The target was a protein-tyrosine-phosphatase from Bacteroidota, possibly a single domain of it.

Target sequence: MKYLMVCLGNICRTPIAVGILRKKLADIGSSSEVDSCGFEPHHIGDSADTRALTVMTENGIDISDHRAKLFHPDNFKNFDLILAMDKFILDDIKRMAKSEDDLKKVDLLLNVQYPGMNCEVPDPYYGDTDGFHKTFDIIDKALDVLIEKYEK

Starting minibinder sequence: GRIMSDEQFDAVLEEEAASIDSADDREWLRLRLNIVYRRLKRNGNADAGLLAKVDYDALREQNGPSEQFAEAMRQVFLKYLAFQ

In silico complex, binder last:
């Protein structure tokens, strides 16, 4: 499987998601791949937010090599599942889709855990460090369900 | 600052897209920059200053677009900022 995690800036929620999922995949011996991207041109080339780095280091996961990049239309061809952190990003991805086959690959991350509920991963950017711990926990639980659904 | 009208933005975008030889790169420029523009309209231009902070060397390295694509994006953002 090839998974793509998508948020706005590609510096907070999606580096956390990539790091957690790569660790879970490694723990089960899966060869599935994970990548991430965003839609903010001014973040291109940026490292993960230092608060994300802190929470991930506390959990034994190194995301220091992360560099933000933009969503690319070829991502529909290159990935099997494209998971948006929120509705806003989901709508932007869908605007770039050219077929029903493209649209079938796209959903909200939390719809993996709660089908049809359209729950979102809150953007922790304007919050405190506690918001980043909550973001970690939300994503971690959703990715446990993703592993059960697609990797077994 | 002032928000470009849809017609003004489209004219700037199409002018700069015309400099790109690749049809795929022209279409991708349109898609990406319309998403950026919709966001600027939605937030009342609050983040327009961030268009000046794009790292075009990083863009070329990660996404592999042509020099023409990166230059066209830069020109659209400069013209948007100058419209302010």
């Amino acid at each position: 499987m090839k998974y793509l995690m998508v948020c706005l800036g590609n510096i907070c929620r999606t580096p956390i998601a990539v790091g957690i999922l790569r660790k879970k995949l490694a723990d089960i011996g899966s060869s599935s791949e994970v990548d991430s991207c965003g839609f903010e041109p001014h973040h291109i080339g940026d490292s993960a937010d230092t608060r994300a780095l802190t929470v991930m280091t506390e959990n034994g996961i190194d995301i220091s090599d992360h560099r933000a990049k933009l969503f690319h239309p070829d991502n529909f061809k290159n990935f099997d599942l494209i998971l948006a952190m929120d509705k806003f990003i989901l709508d932007d991805i869908k605007r770039m889709a050219k077929s029903e086959d493209d649209l079938k690959k796209v959903d909200l991350l939390l719809n993996v855990q709660y089908p049809g509920m359209n729950c979102e991963v809150p953007d922790p950017y304007y919050g405190d460090t506690d918001g980043f711990h909550k973001t970690f926990d939300i994503i971690d639980k959703a990715l446990d369900v993703l592993i059960e659904k697609y990797e077994k | 600052g002032r928000i470009m009208s849809d017609e003004q933005f489209d004219a700037v975008l199409e002018e700069e897209a015309a400099s790109i030889d690749s049809a795929d790169d022209r279409e991708w420029l349109r898609l990406r920059l319309n998403i950026v523009y919709r966001r600027l309209k939605r937030n009342g231009n609050a983040d327009a200053g961030l268009l000046a902070k794009v790292d075009y060397d990083a863009l070329r390295e990660q996404n592999g677009p042509s020099e023409q694509f990166a230059e066209a994006m830069r020109q659209v953002f400069l013209k948007y900022l100058a419209f302010q």

All structures and binding outcomes here were computed from modeled complexes, not measured.

## Step 1: Arg38Tyr

With Arg38Tyr, the binder was predicted to bind the target less avidly than the starting sequence, which remained the working design. Arg38, in binder helix 2, had rested against target Arg95 despite their shared positive charge. Tyrosine removed that charge but found no lasting partner, and binder Arg42 lost contact with target Phe88. The lost packing may have outweighed any relief from repulsion.

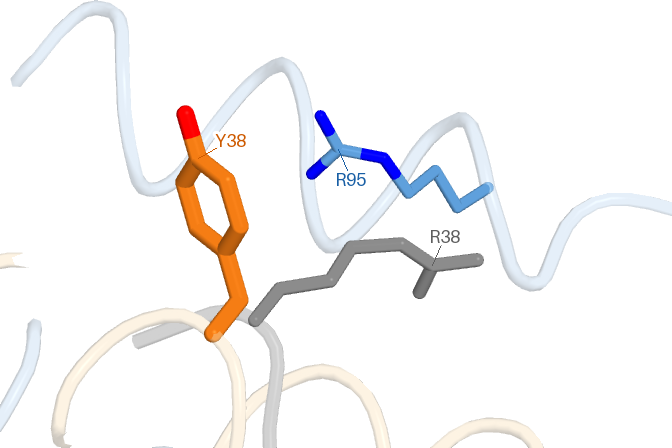
Arg38Tyr beside target Arg95, with the old side chain in gray, the new one in orange and the target in blue. These views use one predicted model apiece and draw its polar contacts as dashes; the text goes by what most predictions agree on, which may be fewer bonds.

## Step 2: Leu59Ile

Leu59Ile had no appreciable effect on predicted binding and was not kept. Leu59, in binder helix 4, lay against target Ile44, and isoleucine did the same. The two side chains are equal in size and differ in branching, so this hydrophobic contact seemed tolerant of a small change in shape.

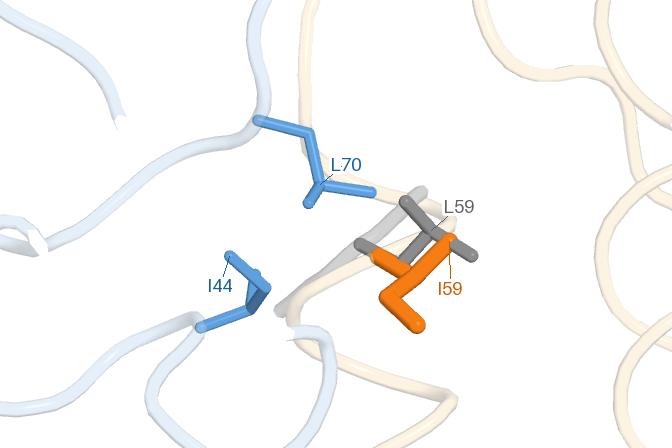
Leu59Ile with target Ile44 and Leu70.

## Step 3: Asp55Glu

With Asp55Glu in place, the binder was predicted to fall far short of the working design, and aspartate stayed. Asp55, in a binder loop, only grazed target Ile44, yet the glutamate variant could not be placed reliably on the target. So faint a contact did not explain the loss. Since the charge was unchanged, the extra methylene may have crowded the interface or disturbed the loop.

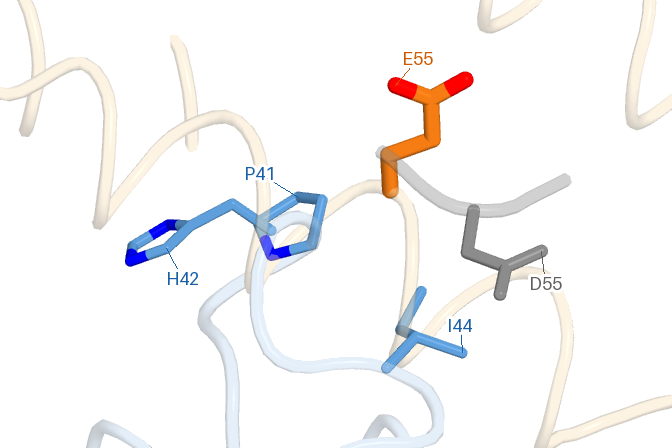
Asp55Glu laid onto the earlier design's pose, with target Pro41, His42 and Ile44.

## Step 4: Leu50Ala

The Leu50Ala variant, set against the working design, was predicted to be a roughly equivalent binder and was set aside. Leu50, in binder helix 3, leaned on target His42, and the much smaller alanine still reached it. Binder Ile35 lost its contact with target Met96 at no evident cost. A large side chain appeared unnecessary at position 50.

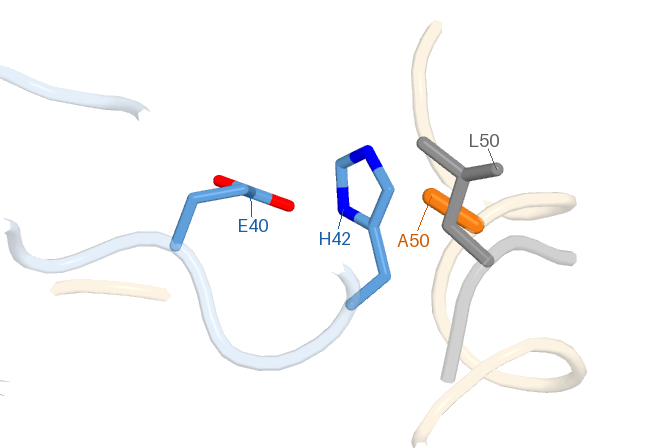
Leu50Ala with target Glu40 and His42.

## Step 5: Leu50Ser

Modeling Leu50Ser suggested essentially unchanged binding, so leucine remained. Serine preserved the packing against target His42, and its hydroxyl added a hydrogen bond to that residue. A new hydrogen bond need not bring a net gain, because both partners must give up bonds to water, and that may have applied here.

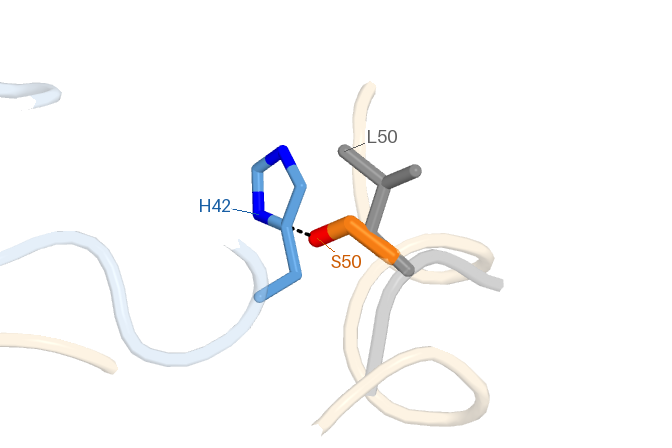
Leu50Ser beside target His42.

## Step 6: Gln62Leu

With Gln62Leu, the binder was expected to bind much as before, and the substitution was dropped. Gln62, in a binder loop, had hydrogen-bonded to the backbone of target Ala68 and touched target Lys69. Leucine, whose side chain cannot form hydrogen bonds, settled against target Arg67 instead. Meanwhile binder Glu61 gained a salt bridge to that arginine and binder Asn63 met target Leu70, which perhaps balanced the losses.

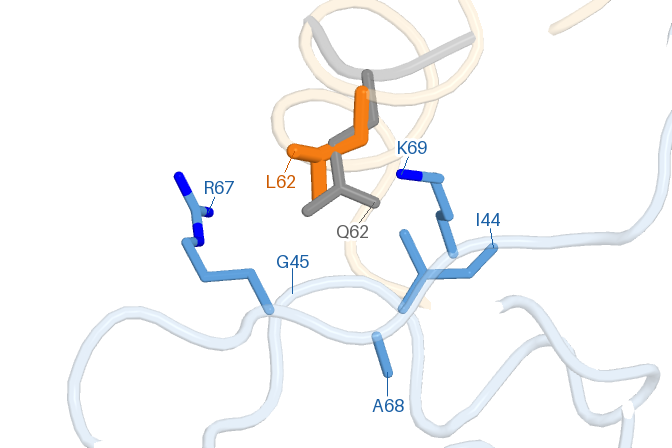
Gln62Leu with target Arg67, Ala68 and Lys69.

## Step 7: Leu31Met

Leu31Met was neutral for predicted binding and was not adopted. Leu31, in binder helix 2, sat against target Met96, as did the methionine that replaced it. A longer, more flexible nonpolar chain reached no additional partner and apparently did the same job.

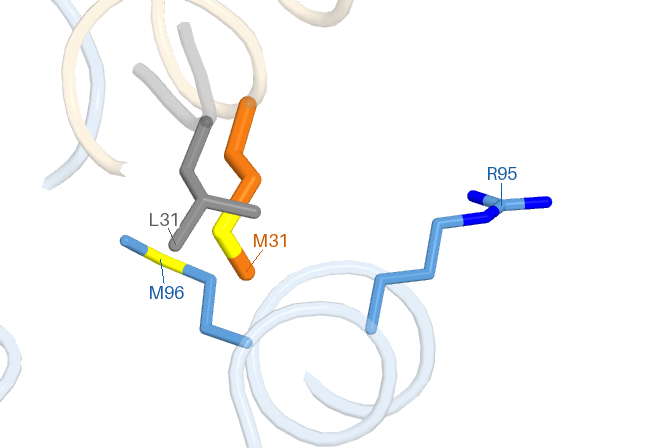
Leu31Met with target Arg95 and Met96.

## Step 8: Arg32Lys

With Arg32Lys in place, the binder was predicted to roughly match the working design, which stood unchanged. Arg32, in binder helix 2, had contacted target Leu70 and donated a hydrogen bond to the backbone of target Phe71. Lysine kept the positive charge and the packing but lost the bond, suggesting that this bond had contributed little.

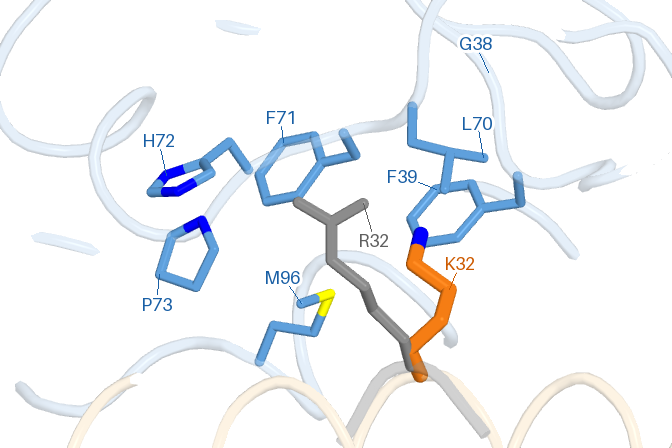
Arg32Lys with target Phe39, Leu70, Phe71 and Met96.

## Step 9: Arg32Ile

Set against the working design, the Arg32Ile variant was predicted to be a far stronger binder, and it became the new working design. Like lysine, isoleucine kept the contact with target Leu70 and gave up the backbone hydrogen bond, but it also engaged target Phe39 and Met96. These nonpolar residues probably suited a compact hydrocarbon side chain better than either long, charged one, since burying a charge is costly.

Other parts of the binder may have shared in the gain. Its Trp28 took over the hydrogen bond to the backbone of target Phe71, its Gln62 reached target Arg67, and its Asn63 met target Leu70.

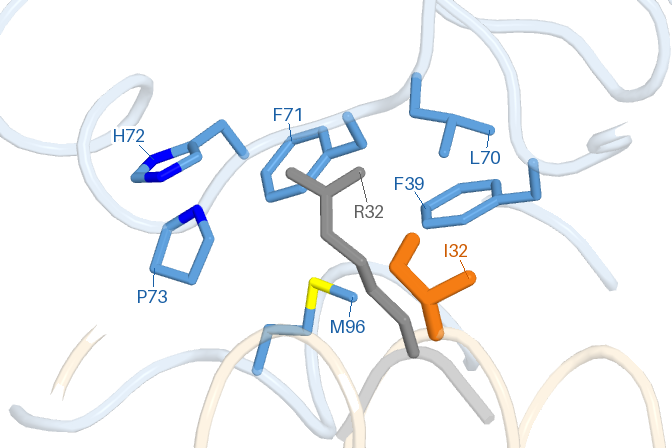
Arg32Ile with target Phe39, Leu70, Phe71 and Met96.

## Step 10: Val54Ser

Modeling Val54Ser suggested poorer binding, and valine was retained. Val54, in a binder loop, had covered target Pro41, whereas serine lay against target His42. Binder Leu51 and Tyr56 gained contact with the proline, but binder Phe77 lost it, and binder Asn63 lost both packing and a backbone hydrogen bond at target Leu70. Binder Asp47 also came near target Glu40, another negative charge. The nonpolar valine may therefore have helped to seat a wider stretch of the interface.

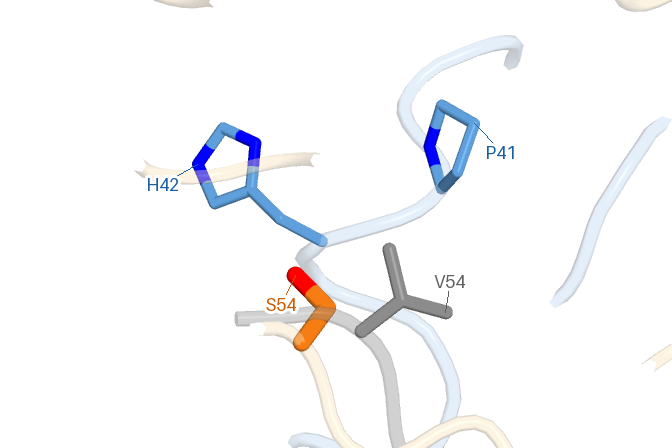
Val54Ser with target Pro41 and His42.

## Step 11: Arg42Glu

With Arg42Glu, the binder was predicted to hold the target about as well as before, and the substitution was not carried forward. Arg42, in binder helix 2, had rested on target Phe88, while glutamate made no persistent contact. Reversing the charge and losing the aromatic partner at so little cost suggested that this contact was dispensable.

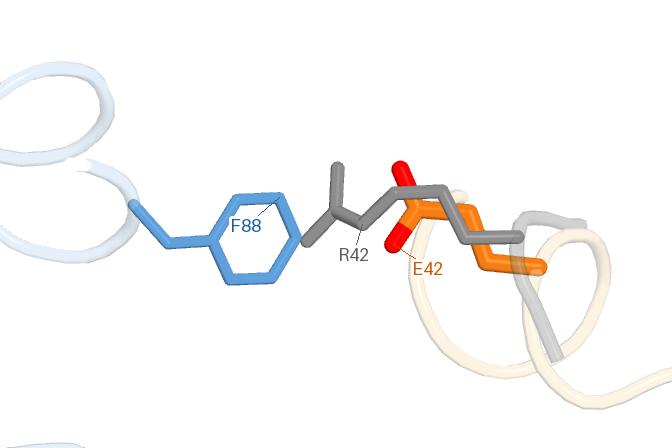
Arg42Glu beside target Phe88.

## Step 12: Asp55Trp

Asp55Trp was strongly unfavorable for predicted binding and was rejected. The binder's loop aspartate had only brushed target Ile44, and with tryptophan, as with glutamate, no trustworthy binding arrangement emerged. The contacts again offered no explanation. These replacements differ greatly in chemistry but are both larger than aspartate, which pointed to a limit on space.

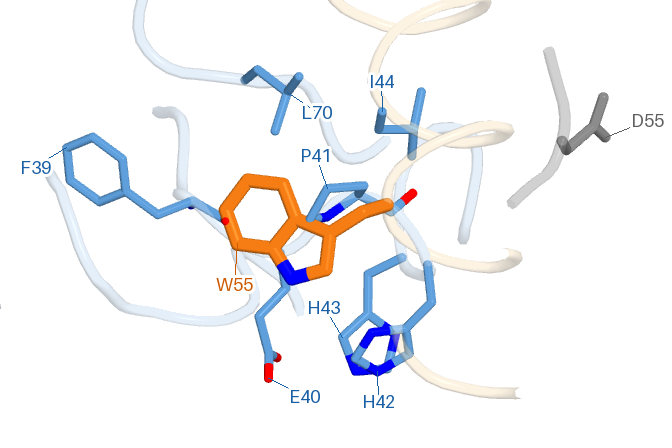
Asp55Trp laid onto the earlier design's pose, with target Phe39, Pro41, His42, Ile44 and Leu70.

## Step 13: Trp28Tyr

With Trp28Tyr in place, the binder was predicted to outperform the working design, and the substitution was carried forward alongside Arg32Ile. Trp28, in binder helix 2, had lain against target His72 and Pro73 while hydrogen-bonding to the backbone of target Phe71. Tyrosine preserved all of this and added packing against target Phe71 and Met96. Its smaller ring, still bearing a hydrogen-bond donor, probably fitted this surface more closely.

Nearby, binder Gln62 left target Arg67 and regained its bond to the backbone of target Ala68. Target Leu70 lost its contact with binder Ile32 and its backbone bond to binder Asn63, so the improvement was the net result of several shifts.

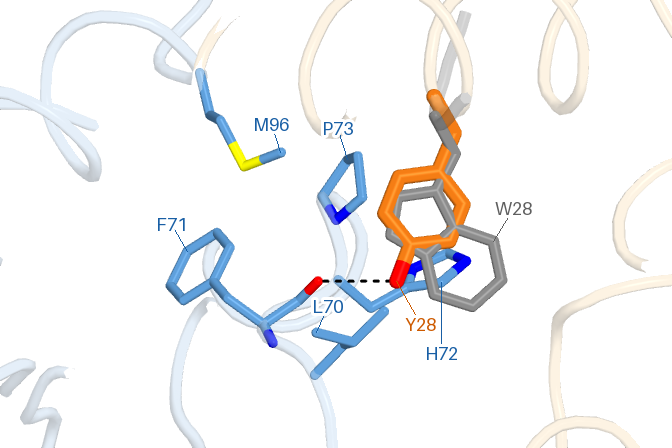
Trp28Tyr with target Phe71, His72, Pro73 and Met96.

## Step 14: Asn43Arg

The Asn43Arg variant was computed to bind about as well as the working design and was not kept. Asn43, in binder helix 2, had no stable partner on the target. The longer arginine just reached target Leu8 and Glu40 but formed no salt bridge, and binder Ile32 lost contact with target Met96. Merely bringing opposite charges near each other seemed insufficient.

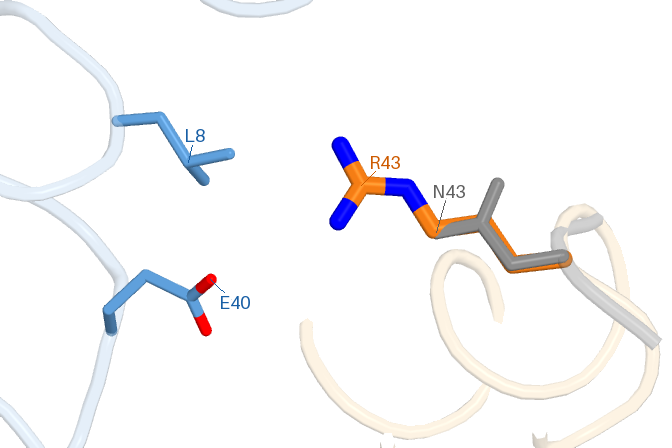
Asn43Arg with target Leu8 and Glu40.

## Step 15: Lys53His

Modeling Lys53His suggested little change in binding, so lysine stayed. At this binder loop position, both lysine and histidine only skimmed target His42. Exchanging a flexible, charged chain for a ring created no firm contact, consistent with a minor role at the interface.

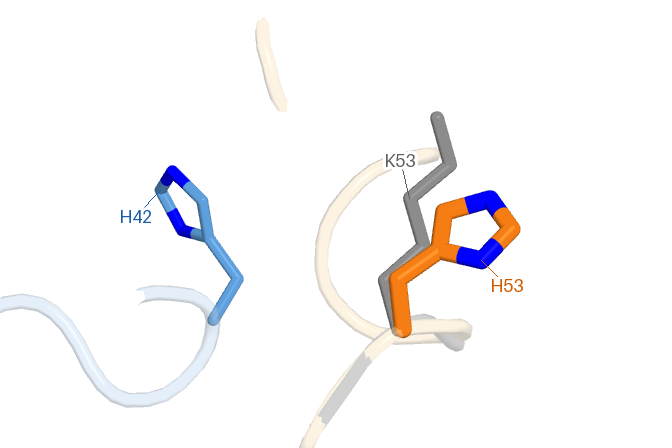
Lys53His beside target His42.

## Step 16: Val36Ala

With Val36Ala, the binder was expected to bind less avidly, and valine was kept. Val36, in binder helix 2, had pressed against target Pro41, but alanine held no steady contact. The binder also lost packing from Ile35 to target Met96 and from Arg42 to target Phe88, and its Gln62 moved its hydrogen bond along the target backbone from Ala68 to Leu70.

A new salt bridge from binder Asp24 to target Lys98, and contact between binder Leu31 and target Arg95, did not compensate. As at binder position 54, valine seemed valuable as a nonpolar partner for the proline ring.

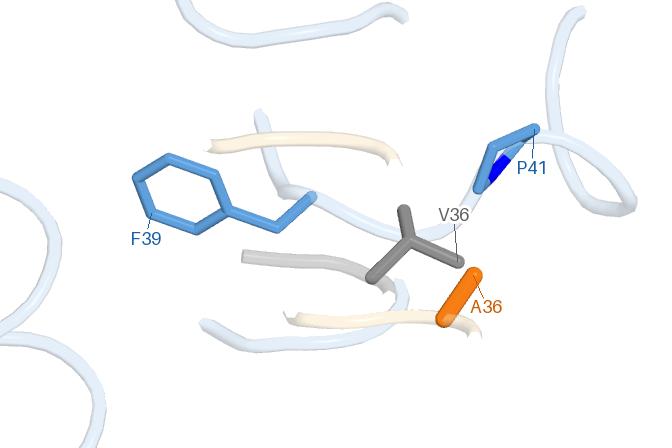
Val36Ala with target Phe39 and Pro41.

## Step 17: Asp55Asn

Asp55Asn made no real difference to predicted binding and was not adopted. Like aspartate, asparagine only grazed target Ile44 from the binder loop. It has nearly the same shape but no charge. Together with the large losses for glutamate and tryptophan, this suggested that size and shape mattered more than charge at position 55.

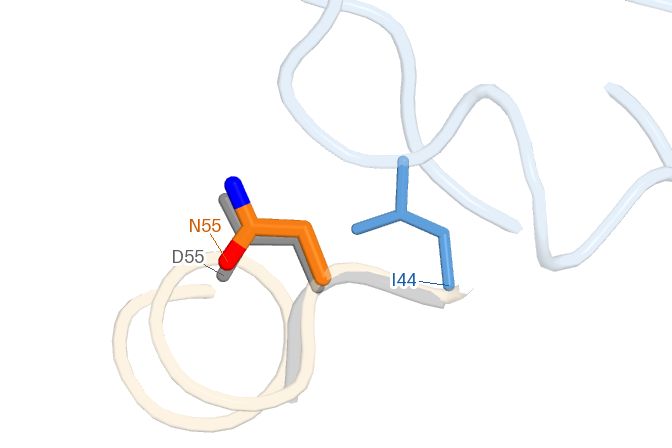
Asp55Asn beside target Ile44.

## Step 18: Ile35Ala

With Ile35Ala in place, the binder was predicted to stay about level with the working design, which kept isoleucine. Ile35, in binder helix 2, had contacted target Phe39, Asp92 and Met96. Alanine scarcely reached the first two, and binder Tyr28 also lost its contact with target Met96. The contacts did not explain why this cost so little: a residue could look well packed and still be replaceable.

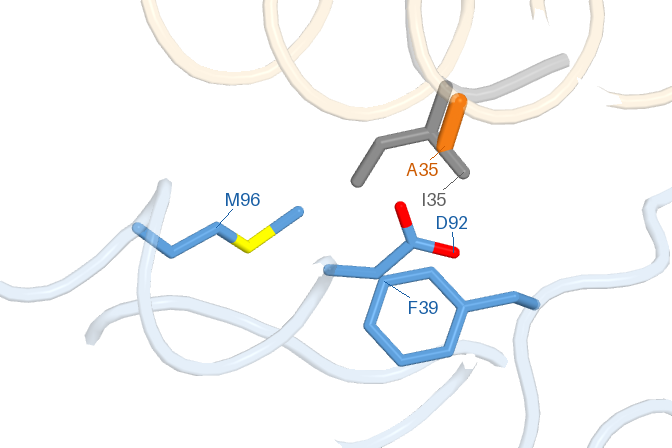
Ile35Ala with target Phe39, Asp92 and Met96.

## Step 19: Gln62Ile

The Gln62Ile variant, set against the working design, was a comparable binder in the predictions and was set aside. Isoleucine kept the binder loop against target Lys69 but lost the hydrogen bond to the backbone of target Ala68. Binder Asn63 gained packing and a backbone hydrogen bond at target Leu70. As with leucine at this position, neighboring contacts may have made up the difference.

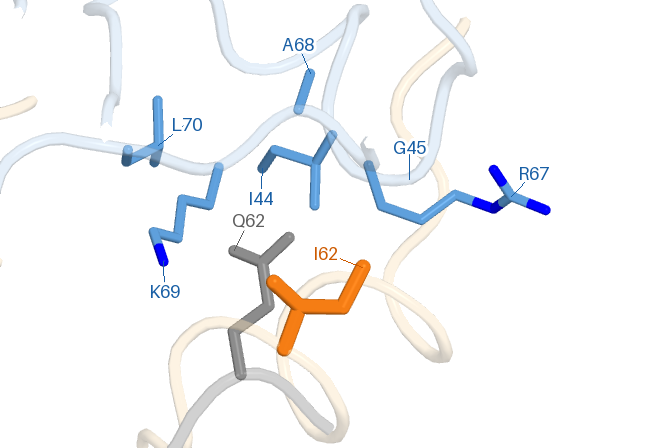
Gln62Ile with target Arg67, Ala68, Lys69 and Leu70.

## What the predictions favored

The best design was Trp28Tyr + Arg32Ile, which had a confidently modeled interface and was predicted to bind far better than the starting design.

Final sequence: GRIMSDEQFDAVLEEEAASIDSADDREYLRLILNIVYRRLKRNGNADAGLLAKVDYDALREQNGPSEQFAEAMRQVFLKYLAFQ

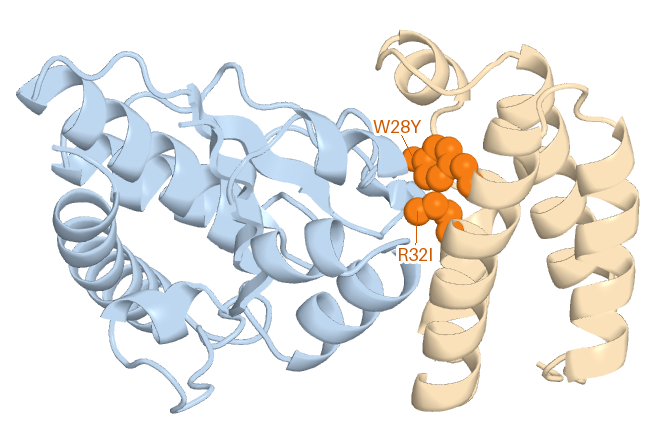
The whole final complex, with the target in pale blue, the binder in pale orange and the side chains of Trp28Tyr + Arg32Ile as orange spheres.

The predictions favored uncharged, well-fitting side chains where binder helix 2 met target Phe39, Met96 and the stretch from Leu70 to Pro73. Binder position 32 did best with hydrophobic isoleucine, and position 28 with tyrosine, which combined aromatic packing with a hydrogen bond to the target backbone. Target Pro41 appeared to be a second anchor, served by binder Val36 and Val54. Binder Phe77 also touched it but was never varied.

Binder positions 31, 35, 42, 43, 50, 53, 59 and 62 tolerated the single substitutions tried, and an added hydrogen bond or salt bridge did not guarantee a gain. The predictions argued against shrinking the binder's Val36 to alanine, replacing its Val54 with polar serine, or exchanging its Arg38 for tyrosine, despite the like charge nearby. Above all, they favored keeping binder position 55 compact, as aspartate or asparagine, and avoiding larger side chains there.